Scientist: This site on a DUF2218 domain-containing protein from Actinomycetes mixes acidic, basic and hydrophobic side chains on a mostly helical surface. An antibody covering it must make up for the water it strips from those charges.

The target sequence is: MTILSSRADVPTDAPARYAKQLVSHLGRKAPFTEDADGAWTITVGEARGRILVGDGVLTLHVEASDVETLDRLEHALGSHLERFGARAGLTVAWRRDAD

The starting antibody Fv is: VH: QVQLQQPGAELVKPGASVKLSCKASGYTFTNYLIHWVKQRPGRGLEWIGRIFPHNGYTKYNEKFKSKATLTVDKPSSTAYMQLSSLTSEDSAVYYCAREDVIGYAALDYWGQGTTVTVSS VL: QAVVTQESALTTSPGETVTLTCRSSTGAVRNGWGANWVQEKPDHLFTGLIGGTRYRVPGVPARFSGSLIGNKAALTITGAQTEDEAIYFCALSPFGGPVFGGGTKLTVL

Folding the sequences together gives this model.
Amino acid sequence: MTILSSRADVPTDAPARYAKQLVSHLGRKAPFTEDADGAWTITVGEARGRILVGDGVLTLHVEASDVETLDRLEHALGSHLERFGARAGLTVAWRRDAD
Amino acid sequence: QVQLQQPGAELVKPGASVKLSCKASGYTFTNYLIHWVKQRPGRGLEWIGRIFPHNGYTKYNEKFKSKATLTVDKPSSTAYMQLSSLTSEDSAVYYCAREDVIGYAALDYWGQGTTVTVSS
Amino acid sequence: QAVVTQESALTTSPGETVTLTCRSSTGAVRNGWGANWVQEKPDHLFTGLIGGTRYRVPGVPARFSGSLIGNKAALTITGAQTEDEAIYFCALSPFGGPVFGGGTKLTVL
Repeated sequence: MTILSSRADVPTDAPARYAKQLVSHLGRKAPFTEDADGAWTITVGEARGRILVGDGVLTLHVEASDVETLDRLEHALGSHLERFGARAGLTVAWRRDAD
Repeated sequence: QVQLQQPGAELVKPGASVKLSCKASGYTFTNYLIHWVKQRPGRGLEWIGRIFPHNGYTKYNEKFKSKATLTVDKPSSTAYMQLSSLTSEDSAVYYCAREDVIGYAALDYWGQGTTVTVSS
Repeated sequence: QAVVTQESALTTSPGETVTLTCRSSTGAVRNGWGANWVQEKPDHLFTGLIGGTRYRVPGVPARFSGSLIGNKAALTITGAQTEDEAIYFCALSPFGGPVFGGGTKLTVL
């Protein structure tokens, strides 16, 4: 089984605030769990989305076993972040890992 | 409120094609997949396929790959299914239903269905 | 491909707990197959109840719950109501897309 992954690093001066907005909004549909590193993880079947709060950056990471599921997670995380950060001009650019 | 609006009926001739519509309202169209489902009396429900309006990606039930073509028009928030080379076996009620792209995959809202009658 | 099997009919009474099941010809239902439960009421009125095996659609009454029981997906109605009389379909997605069961006609007397 091949695991596909994708990542977006979003520069922002408010990464923790945007992370909380994402977790609160999407968490109504499926629970996030917080891990020891302070990252938030959502699991849908065998697919995973992660929100990582860094210094001046919010990192979104997704992994899935098929392209359709990867597309769904990228869109769910990325489009909501762009909406929340519209006034700040946030854009989410996904980079897929070579395999 | 969330609605998936479908025409009630289509009467078509054998050998023709028909393009069924499913107009979405009350939610962000690109955040939900649209599924198409066939229902005939005594035959239950058959999944035809789904489309992701965000990027147009489709997945089909193998049985329907040569019969159905799924498309979307994002500006009008409308999904379409074209059925080709119609026969009496295609007479059925056809539903669209949405599925959230995140969360746990419920087919939460359904259209009321379009009854397609193939008659000479 | 897979055949999804449900009870053809079940009868219950108001206030009783009833469990509908959904199984696959290919083996035990896996958590990742995302069992979906849909209610059909007269005049082709379809409403989603459960997705992802156990997650209730917002607005669906709390008496509806989904789970795995043994090798099967299950829909449990705790304290059935007369308005719960309907046909209930499950769908399993073991590979690629949903496969619907034949539906269970629930009668509440």

Colleague: All the structures and binding effects we discuss are computed predictions, and none is measured. Numbering runs sequentially along each chain and follows no antibody scheme.

Scientist: Heavy-chain T30 hydrogen-bonds through its backbone to target H75, and heavy-chain R50 forms a salt bridge with target E68. Does T30N/R50F give the target a stronger partner than the starting design?

Colleague: No, a far weaker one is predicted, with no reliable pose. Phenylalanine cannot replace the salt bridge, a plausible cause, but either swap could contribute.

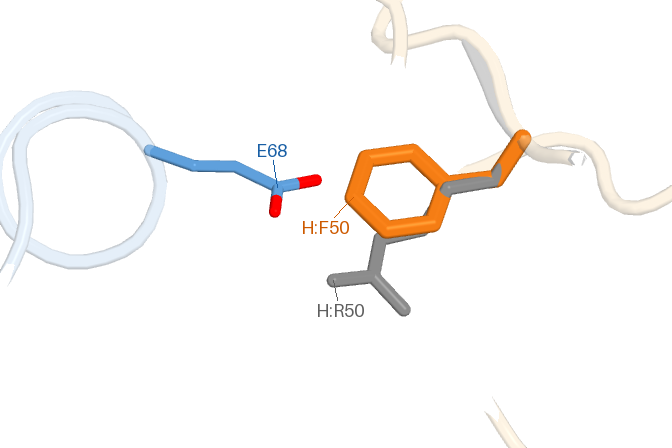
Heavy-chain R50F is overlaid on the earlier pose near target E68, with the old side chain gray, the new one orange and the target blue. The close-ups each come from a single predicted structure, whose polar contacts are dashed; only those that persist from model to model count as bonds in the text.

Scientist: Heavy-chain L33 rests against target R72. How does L33Q affect the bound state?

Colleague: It is predicted to be greatly destabilised, and the antibody's placement becomes uncertain. Leucine probably suits the arginine's hydrocarbon stem better than a polar amide does.

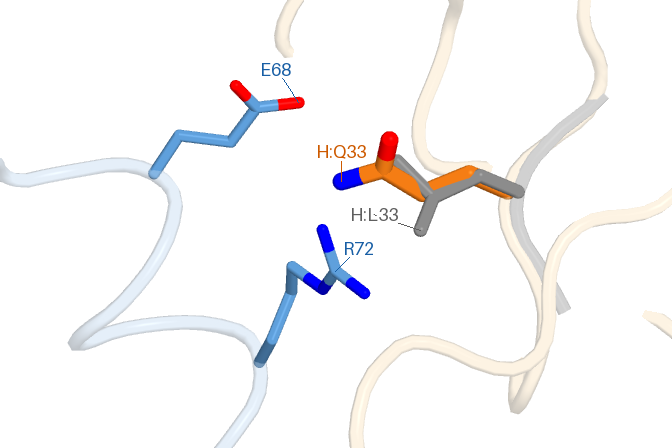
Heavy-chain L33Q is overlaid on the earlier pose beside target E68 and R72.

Scientist: Heavy-chain E99 makes a salt bridge with target R72. Is E99Q neutral for binding?

Colleague: No, it's modelled as highly detrimental, leaving no trustworthy pose. Glutamine keeps roughly the same shape, so the negative charge appears to be what matters.

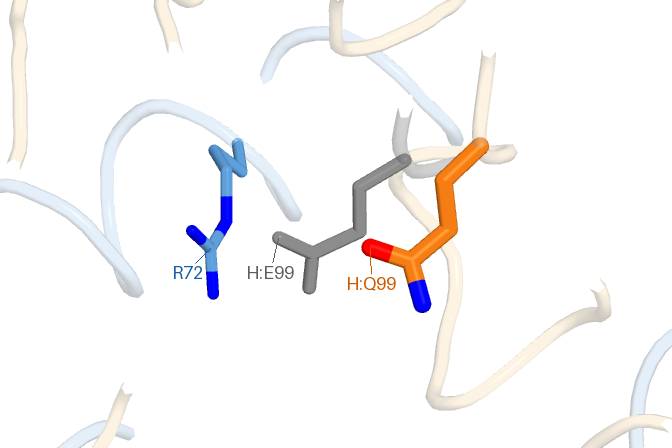
Heavy-chain E99Q is shown with target R72.

Scientist: Back to heavy-chain T30 and its backbone bond to target H75. Does T30H make a stronger partner?

Colleague: No, a much weaker one in the predictions, with no clear binding arrangement. Histidine has the same backbone, so that contact doesn't explain the loss.

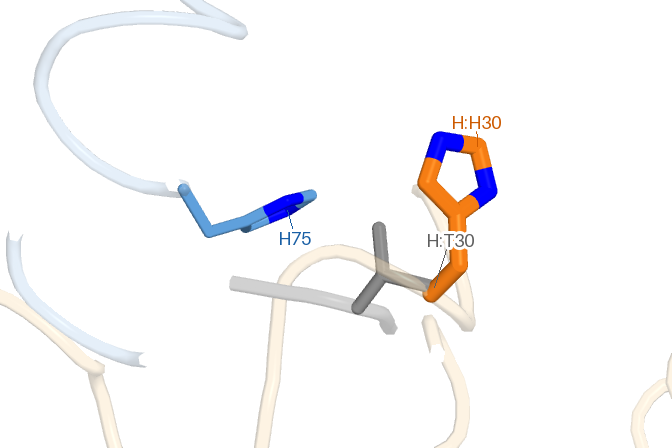
Heavy-chain T30H is shown with target H75.

Scientist: Heavy-chain N31 also hydrogen-bonds to target H75. How would you characterise the impact of N31D on the bound state?

Colleague: The computed complex is greatly stabilised, and this variant becomes the current lead. Aspartate keeps the hydrogen bond and adds a salt bridge to target R83. The gain likely comes from matching that positive charge without adding bulk.

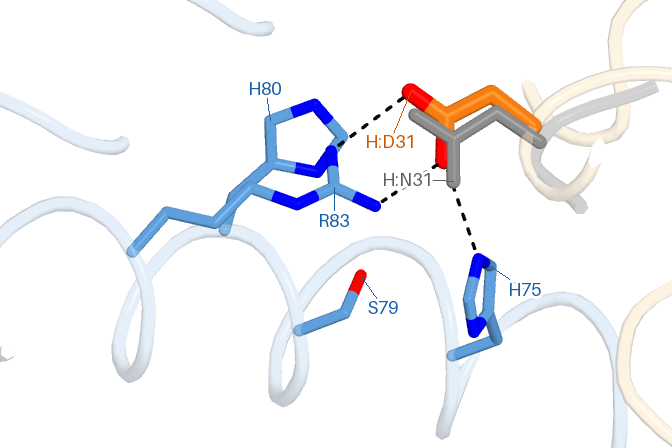
Heavy-chain N31D is shown among target H75, S79, H80 and R83.

Scientist: In the current lead, heavy-chain I102 nestles among target K29, I42, V44, L73 and A76. Is I102M a neutral change?

Colleague: Yes, about neutral for predicted binding, so isoleucine stays. Methionine still meets target I42, L73 and A76. This largely hydrophobic patch seems to accept either nonpolar shape.

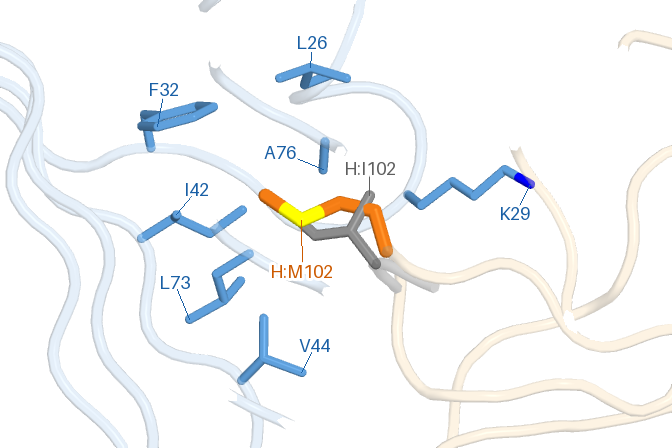
Heavy-chain I102M is shown with target L26, K29, F32, I42, V44, L73 and A76.

Scientist: Heavy-chain N55 hydrogen-bonds to target D71, while heavy-chain G103 grazes target K29, A30 and V44. Is N55D/G103R a stronger partner than the current lead?

Colleague: No, it's expected to be far weaker, and its pose is unresolved. Either swap could bring like charges together: aspartate near target D71, or arginine near target K29.

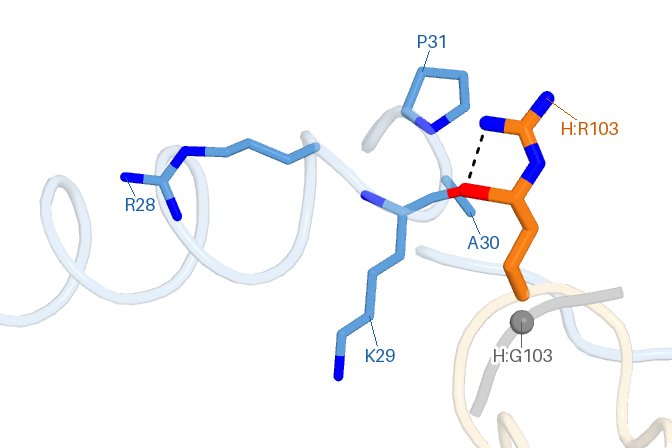
Heavy-chain G103R is shown beside target R28, K29, A30 and P31.

Scientist: Heavy-chain L33 and E99 contact target R72, and heavy-chain Y57 lies against target E68. What does L33M/Y57H/E99Q do to the bound state?

Colleague: It severely destabilises the modelled complex, leaving no dependable contacts to read. E99Q is damaging alone and may suffice here, so we learn little about the other swaps.

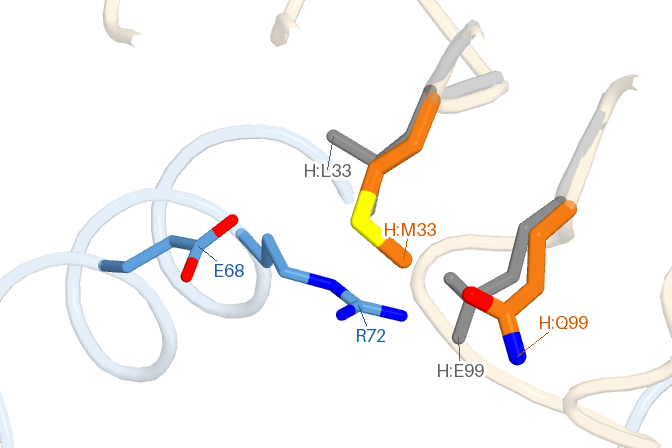
Heavy-chain L33M/E99Q is overlaid on the earlier pose near target E68 and R72.

Scientist: Heavy-chain F52 lies across target D71, R72 and H75, and heavy-chain K59 just brushes target E68. Is F52S/K59R neutral?

Colleague: No, it's predicted to be very detrimental, with no settled pose. Serine cannot cover the helix as an aromatic ring does, which is the likelier cause, though the swaps aren't separated.

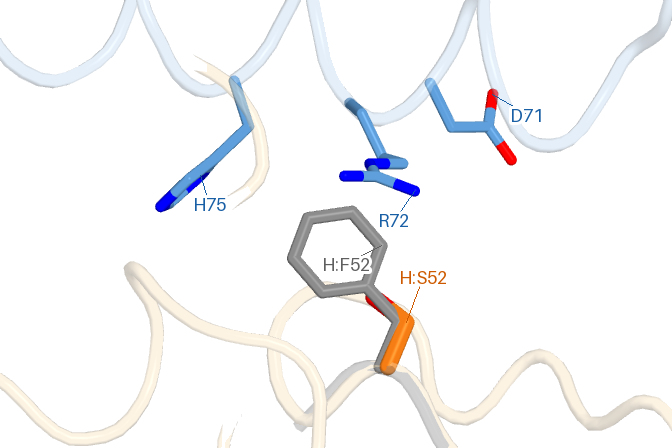
Heavy-chain F52S is overlaid on the earlier pose against target D71, R72 and H75.

Scientist: Heavy-chain T30 and H54 both hydrogen-bond to target H75, with H54 also resting against it, and heavy-chain Y57 touches target E68. Does T30R/H54F/Y57G give a stronger partner?

Colleague: No, a far weaker one by computation, and it can't be placed reliably. Phenylalanine lacks histidine's hydrogen-bonding groups, glycine removes a packing surface, and arginine adds bulk and charge. Any of these might contribute.

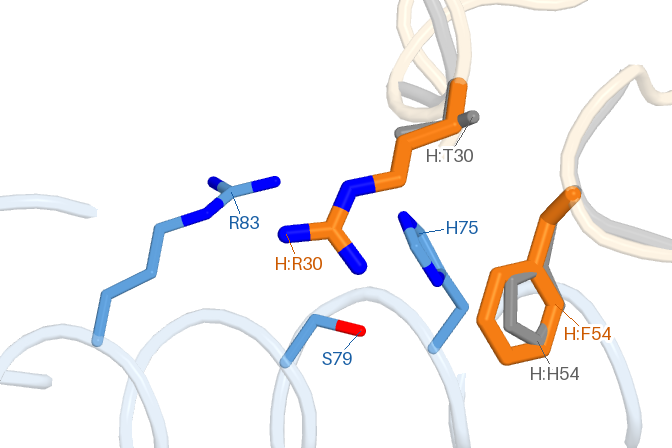
Heavy-chain T30R/H54F is shown with target H75, S79 and R83.

Scientist: Heavy-chain V101 touches target R72 and bonds to it through the backbone, while heavy-chain F52 covers target D71, R72 and H75. How does the bound state respond to F52N/V101L?

Colleague: It is destabilised in the prediction. Leucine keeps valine's contacts and reaches target H75, while asparagine trades the ring's packing for a hydrogen bond to target D71. Heavy-chain D31 also loses its bond to target H75. The new contacts apparently don't repay those losses.

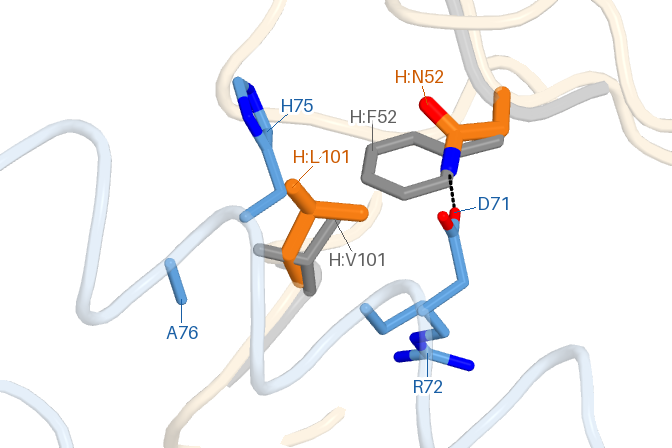
Heavy-chain F52N/V101L is shown with target D71, R72, H75 and A76.

Scientist: Is heavy-chain N55D neutral by itself, where asparagine bonds to target D71?

Colleague: No, it's strongly detrimental to predicted binding. Aspartate bonds to target H75 instead, and the antibody shifts, perhaps repelled by target D71. New contacts form, including with target S79 and D66, but heavy-chain T30 and D31 lose their bonds to target H75, and heavy-chain F52 leaves target R72.

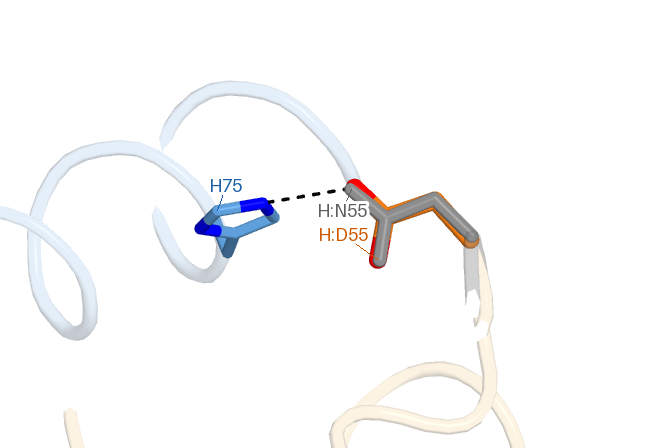
Heavy-chain N55D is shown near target H75, with the old binder overlaid on the new pose.

Scientist: Heavy-chain N55G removes the side chain that bonds to target D71. Is that a stronger partner?

Colleague: No, a weaker one is expected. Glycine hardly reaches target D71. The penalty is smaller than with aspartate, suggesting that losing the hydrogen bond costs something and adding a negative charge costs more.

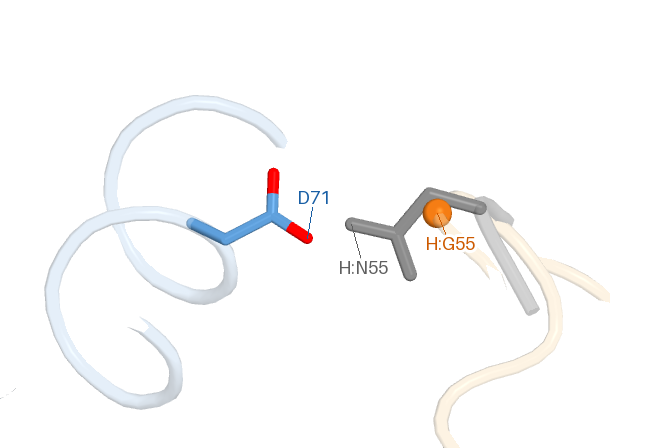
Heavy-chain N55G is shown with target D71.

Scientist: Heavy-chain Y104 sits against target A30 and P31, while light-chain F95 has no consistent target contact. How does heavy-chain Y104R with light-chain F95R affect the bound state?

Colleague: The modelled complex is stabilised, and both swaps join heavy-chain N31D in the current lead. Heavy-chain R104 touches the same loop residues, and light-chain R95 still makes no lasting contact. The contacts don't explain the gain or show which swap supplies it.

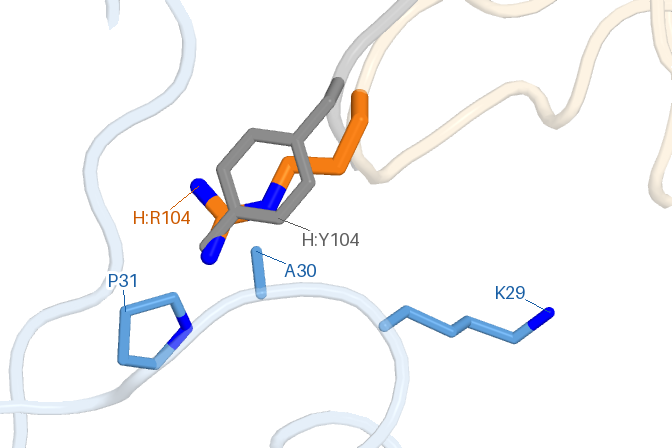
Heavy-chain Y104R is shown beside target K29, A30 and P31.

Scientist: In this lead, heavy-chain N55 still bonds to target D71, and heavy-chain G103 skims target K29, A30 and V44. Is N55D/G103R neutral here?

Colleague: No, it's again computed to be highly detrimental, without a credible pose. The same charge repulsions probably apply.

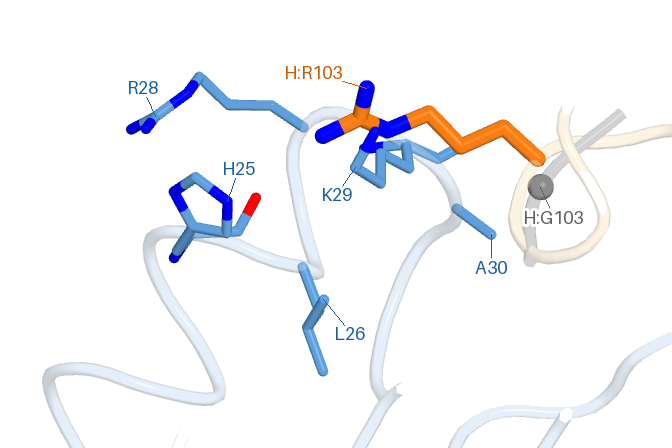
Heavy-chain G103R is overlaid on the earlier pose near target H25, L26, R28, K29 and A30.

Scientist: Heavy-chain N55D/V101I changes the residues bonded to target D71 and R72, respectively. Does it make a stronger partner than the current lead?

Colleague: No, a much weaker one is predicted. Isoleucine keeps the backbone bond and meets target H75 and A76, but aspartate turns to target H75 and the pose shifts. Despite new contacts with target S79 and E82, heavy-chain T30 and D31 lose their hydrogen bonds, and heavy-chain R50 its salt bridge. The resemblance to N55D alone points to that swap.

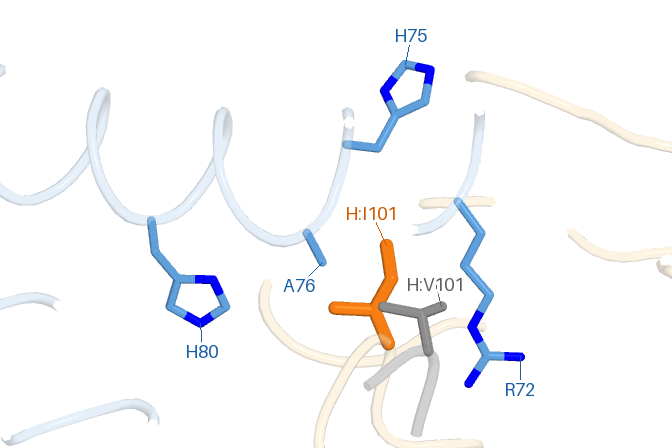
Heavy-chain V101I is shown with target R72, H75, A76 and H80.

Scientist: Take heavy-chain V101I/G103R with light-chain W33F. The valine holds target R72, the glycine grazes target K29, A30 and V44, and the tryptophan has no regular target contact. What happens to the bound state?

Colleague: It is predicted to be greatly destabilised. Isoleucine contacts target R72, H75 and A76, arginine presses against target K29, and phenylalanine makes no persistent contact. Heavy-chain D100 and I101 lose their backbone bonds to target R72, while heavy-chain I102 and R104 leave target L73 and A76, respectively. A bulky cation replacing glycine may distort this CDR-H3 loop.

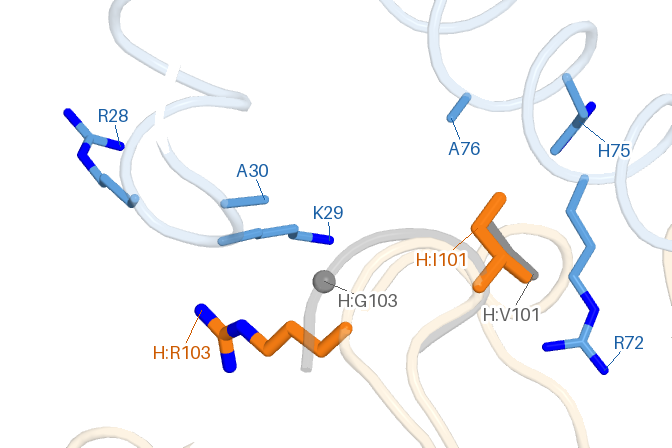
Heavy-chain V101I/G103R is shown with target R28, K29, A30, R72, H75 and A76.

Scientist: Heavy-chain T28 only brushes target R83, heavy-chain V101 holds target R72, and light-chain W33 lacks a steady contact. Is heavy-chain T28I/V101I with light-chain W33F neutral?

Colleague: No, it's beneficial to predicted binding and becomes the current lead. Heavy-chain I28 lies against target R83. Heavy-chain I101 keeps both its packing and its backbone bond with target R72 and adds target H75 and A76, although heavy-chain D100 loses its own backbone bond. Light-chain F33 still has no lasting contact. Added nonpolar packing may explain the gain, but no swap is isolated.

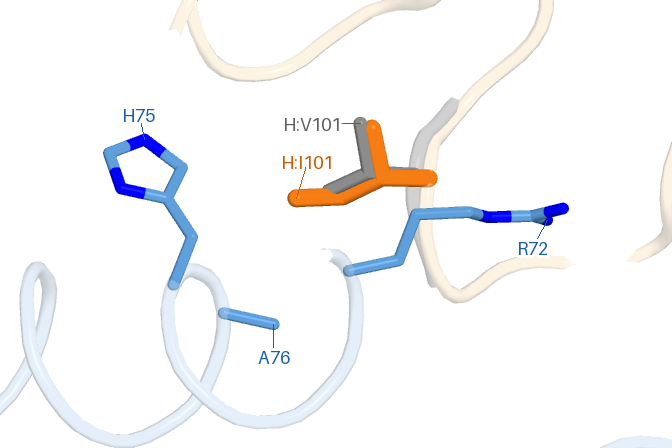
Heavy-chain V101I is shown with target R72, H75 and A76.

Scientist: Which design is best overall?

Colleague: That variant, carrying heavy-chain T28I/N31D/V101I/Y104R and light-chain W33F/F95R. It is predicted to bind far better than the start, with a confidently modelled interface.

Its sequence is: VH: QVQLQQPGAELVKPGASVKLSCKASGYIFTDYLIHWVKQRPGRGLEWIGRIFPHNGYTKYNEKFKSKATLTVDKPSSTAYMQLSSLTSEDSAVYYCAREDIIGRAALDYWGQGTTVTVSS VL: QAVVTQESALTTSPGETVTLTCRSSTGAVRNGFGANWVQEKPDHLFTGLIGGTRYRVPGVPARFSGSLIGNKAALTITGAQTEDEAIYFCALSPRGGPVFGGGTKLTVL

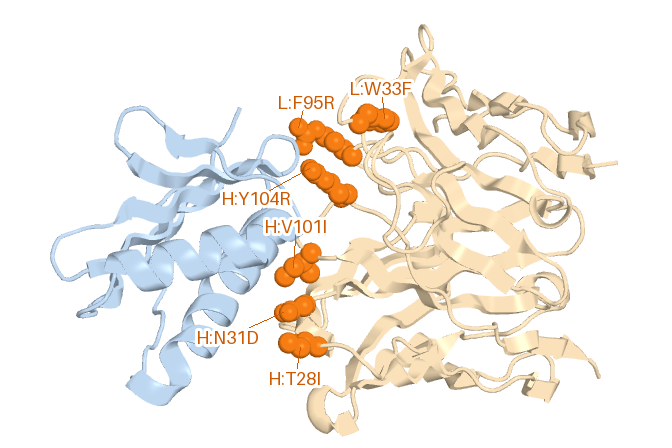
The whole final complex shows the target in pale blue and the binder in pale orange, with side chains that differ from the start as orange spheres.

Scientist: So what does this target want from a binder?

Colleague: The predictions favor a heavy-chain interface with matched charges: D31 for target R83, E99 for target R72, D100 for target K29 and R50 for target E68. Single swaps support the first two pairings. Opposite target D71, they favor the neutral amide of heavy-chain N55, while heavy-chain T30, D31 and H54 hydrogen-bond to target H75.

Around those bonds they favor nonpolar packing: heavy-chain L33 and aromatic F52 against target R72, heavy-chain Y57 against target E68, and isoleucine or methionine at heavy-chain 102 in the hydrophobic patch. Heavy-chain I28, I101 and R104 belong to improved variants, though only in combinations.

On the heavy chain, they argue against neutralising E99, making L33 polar, putting an acid or glycine at 55, or placing histidine at 30. Less directly, they argue against losing the ring at 52 or putting arginine in place of G103, beside the target's basic K29.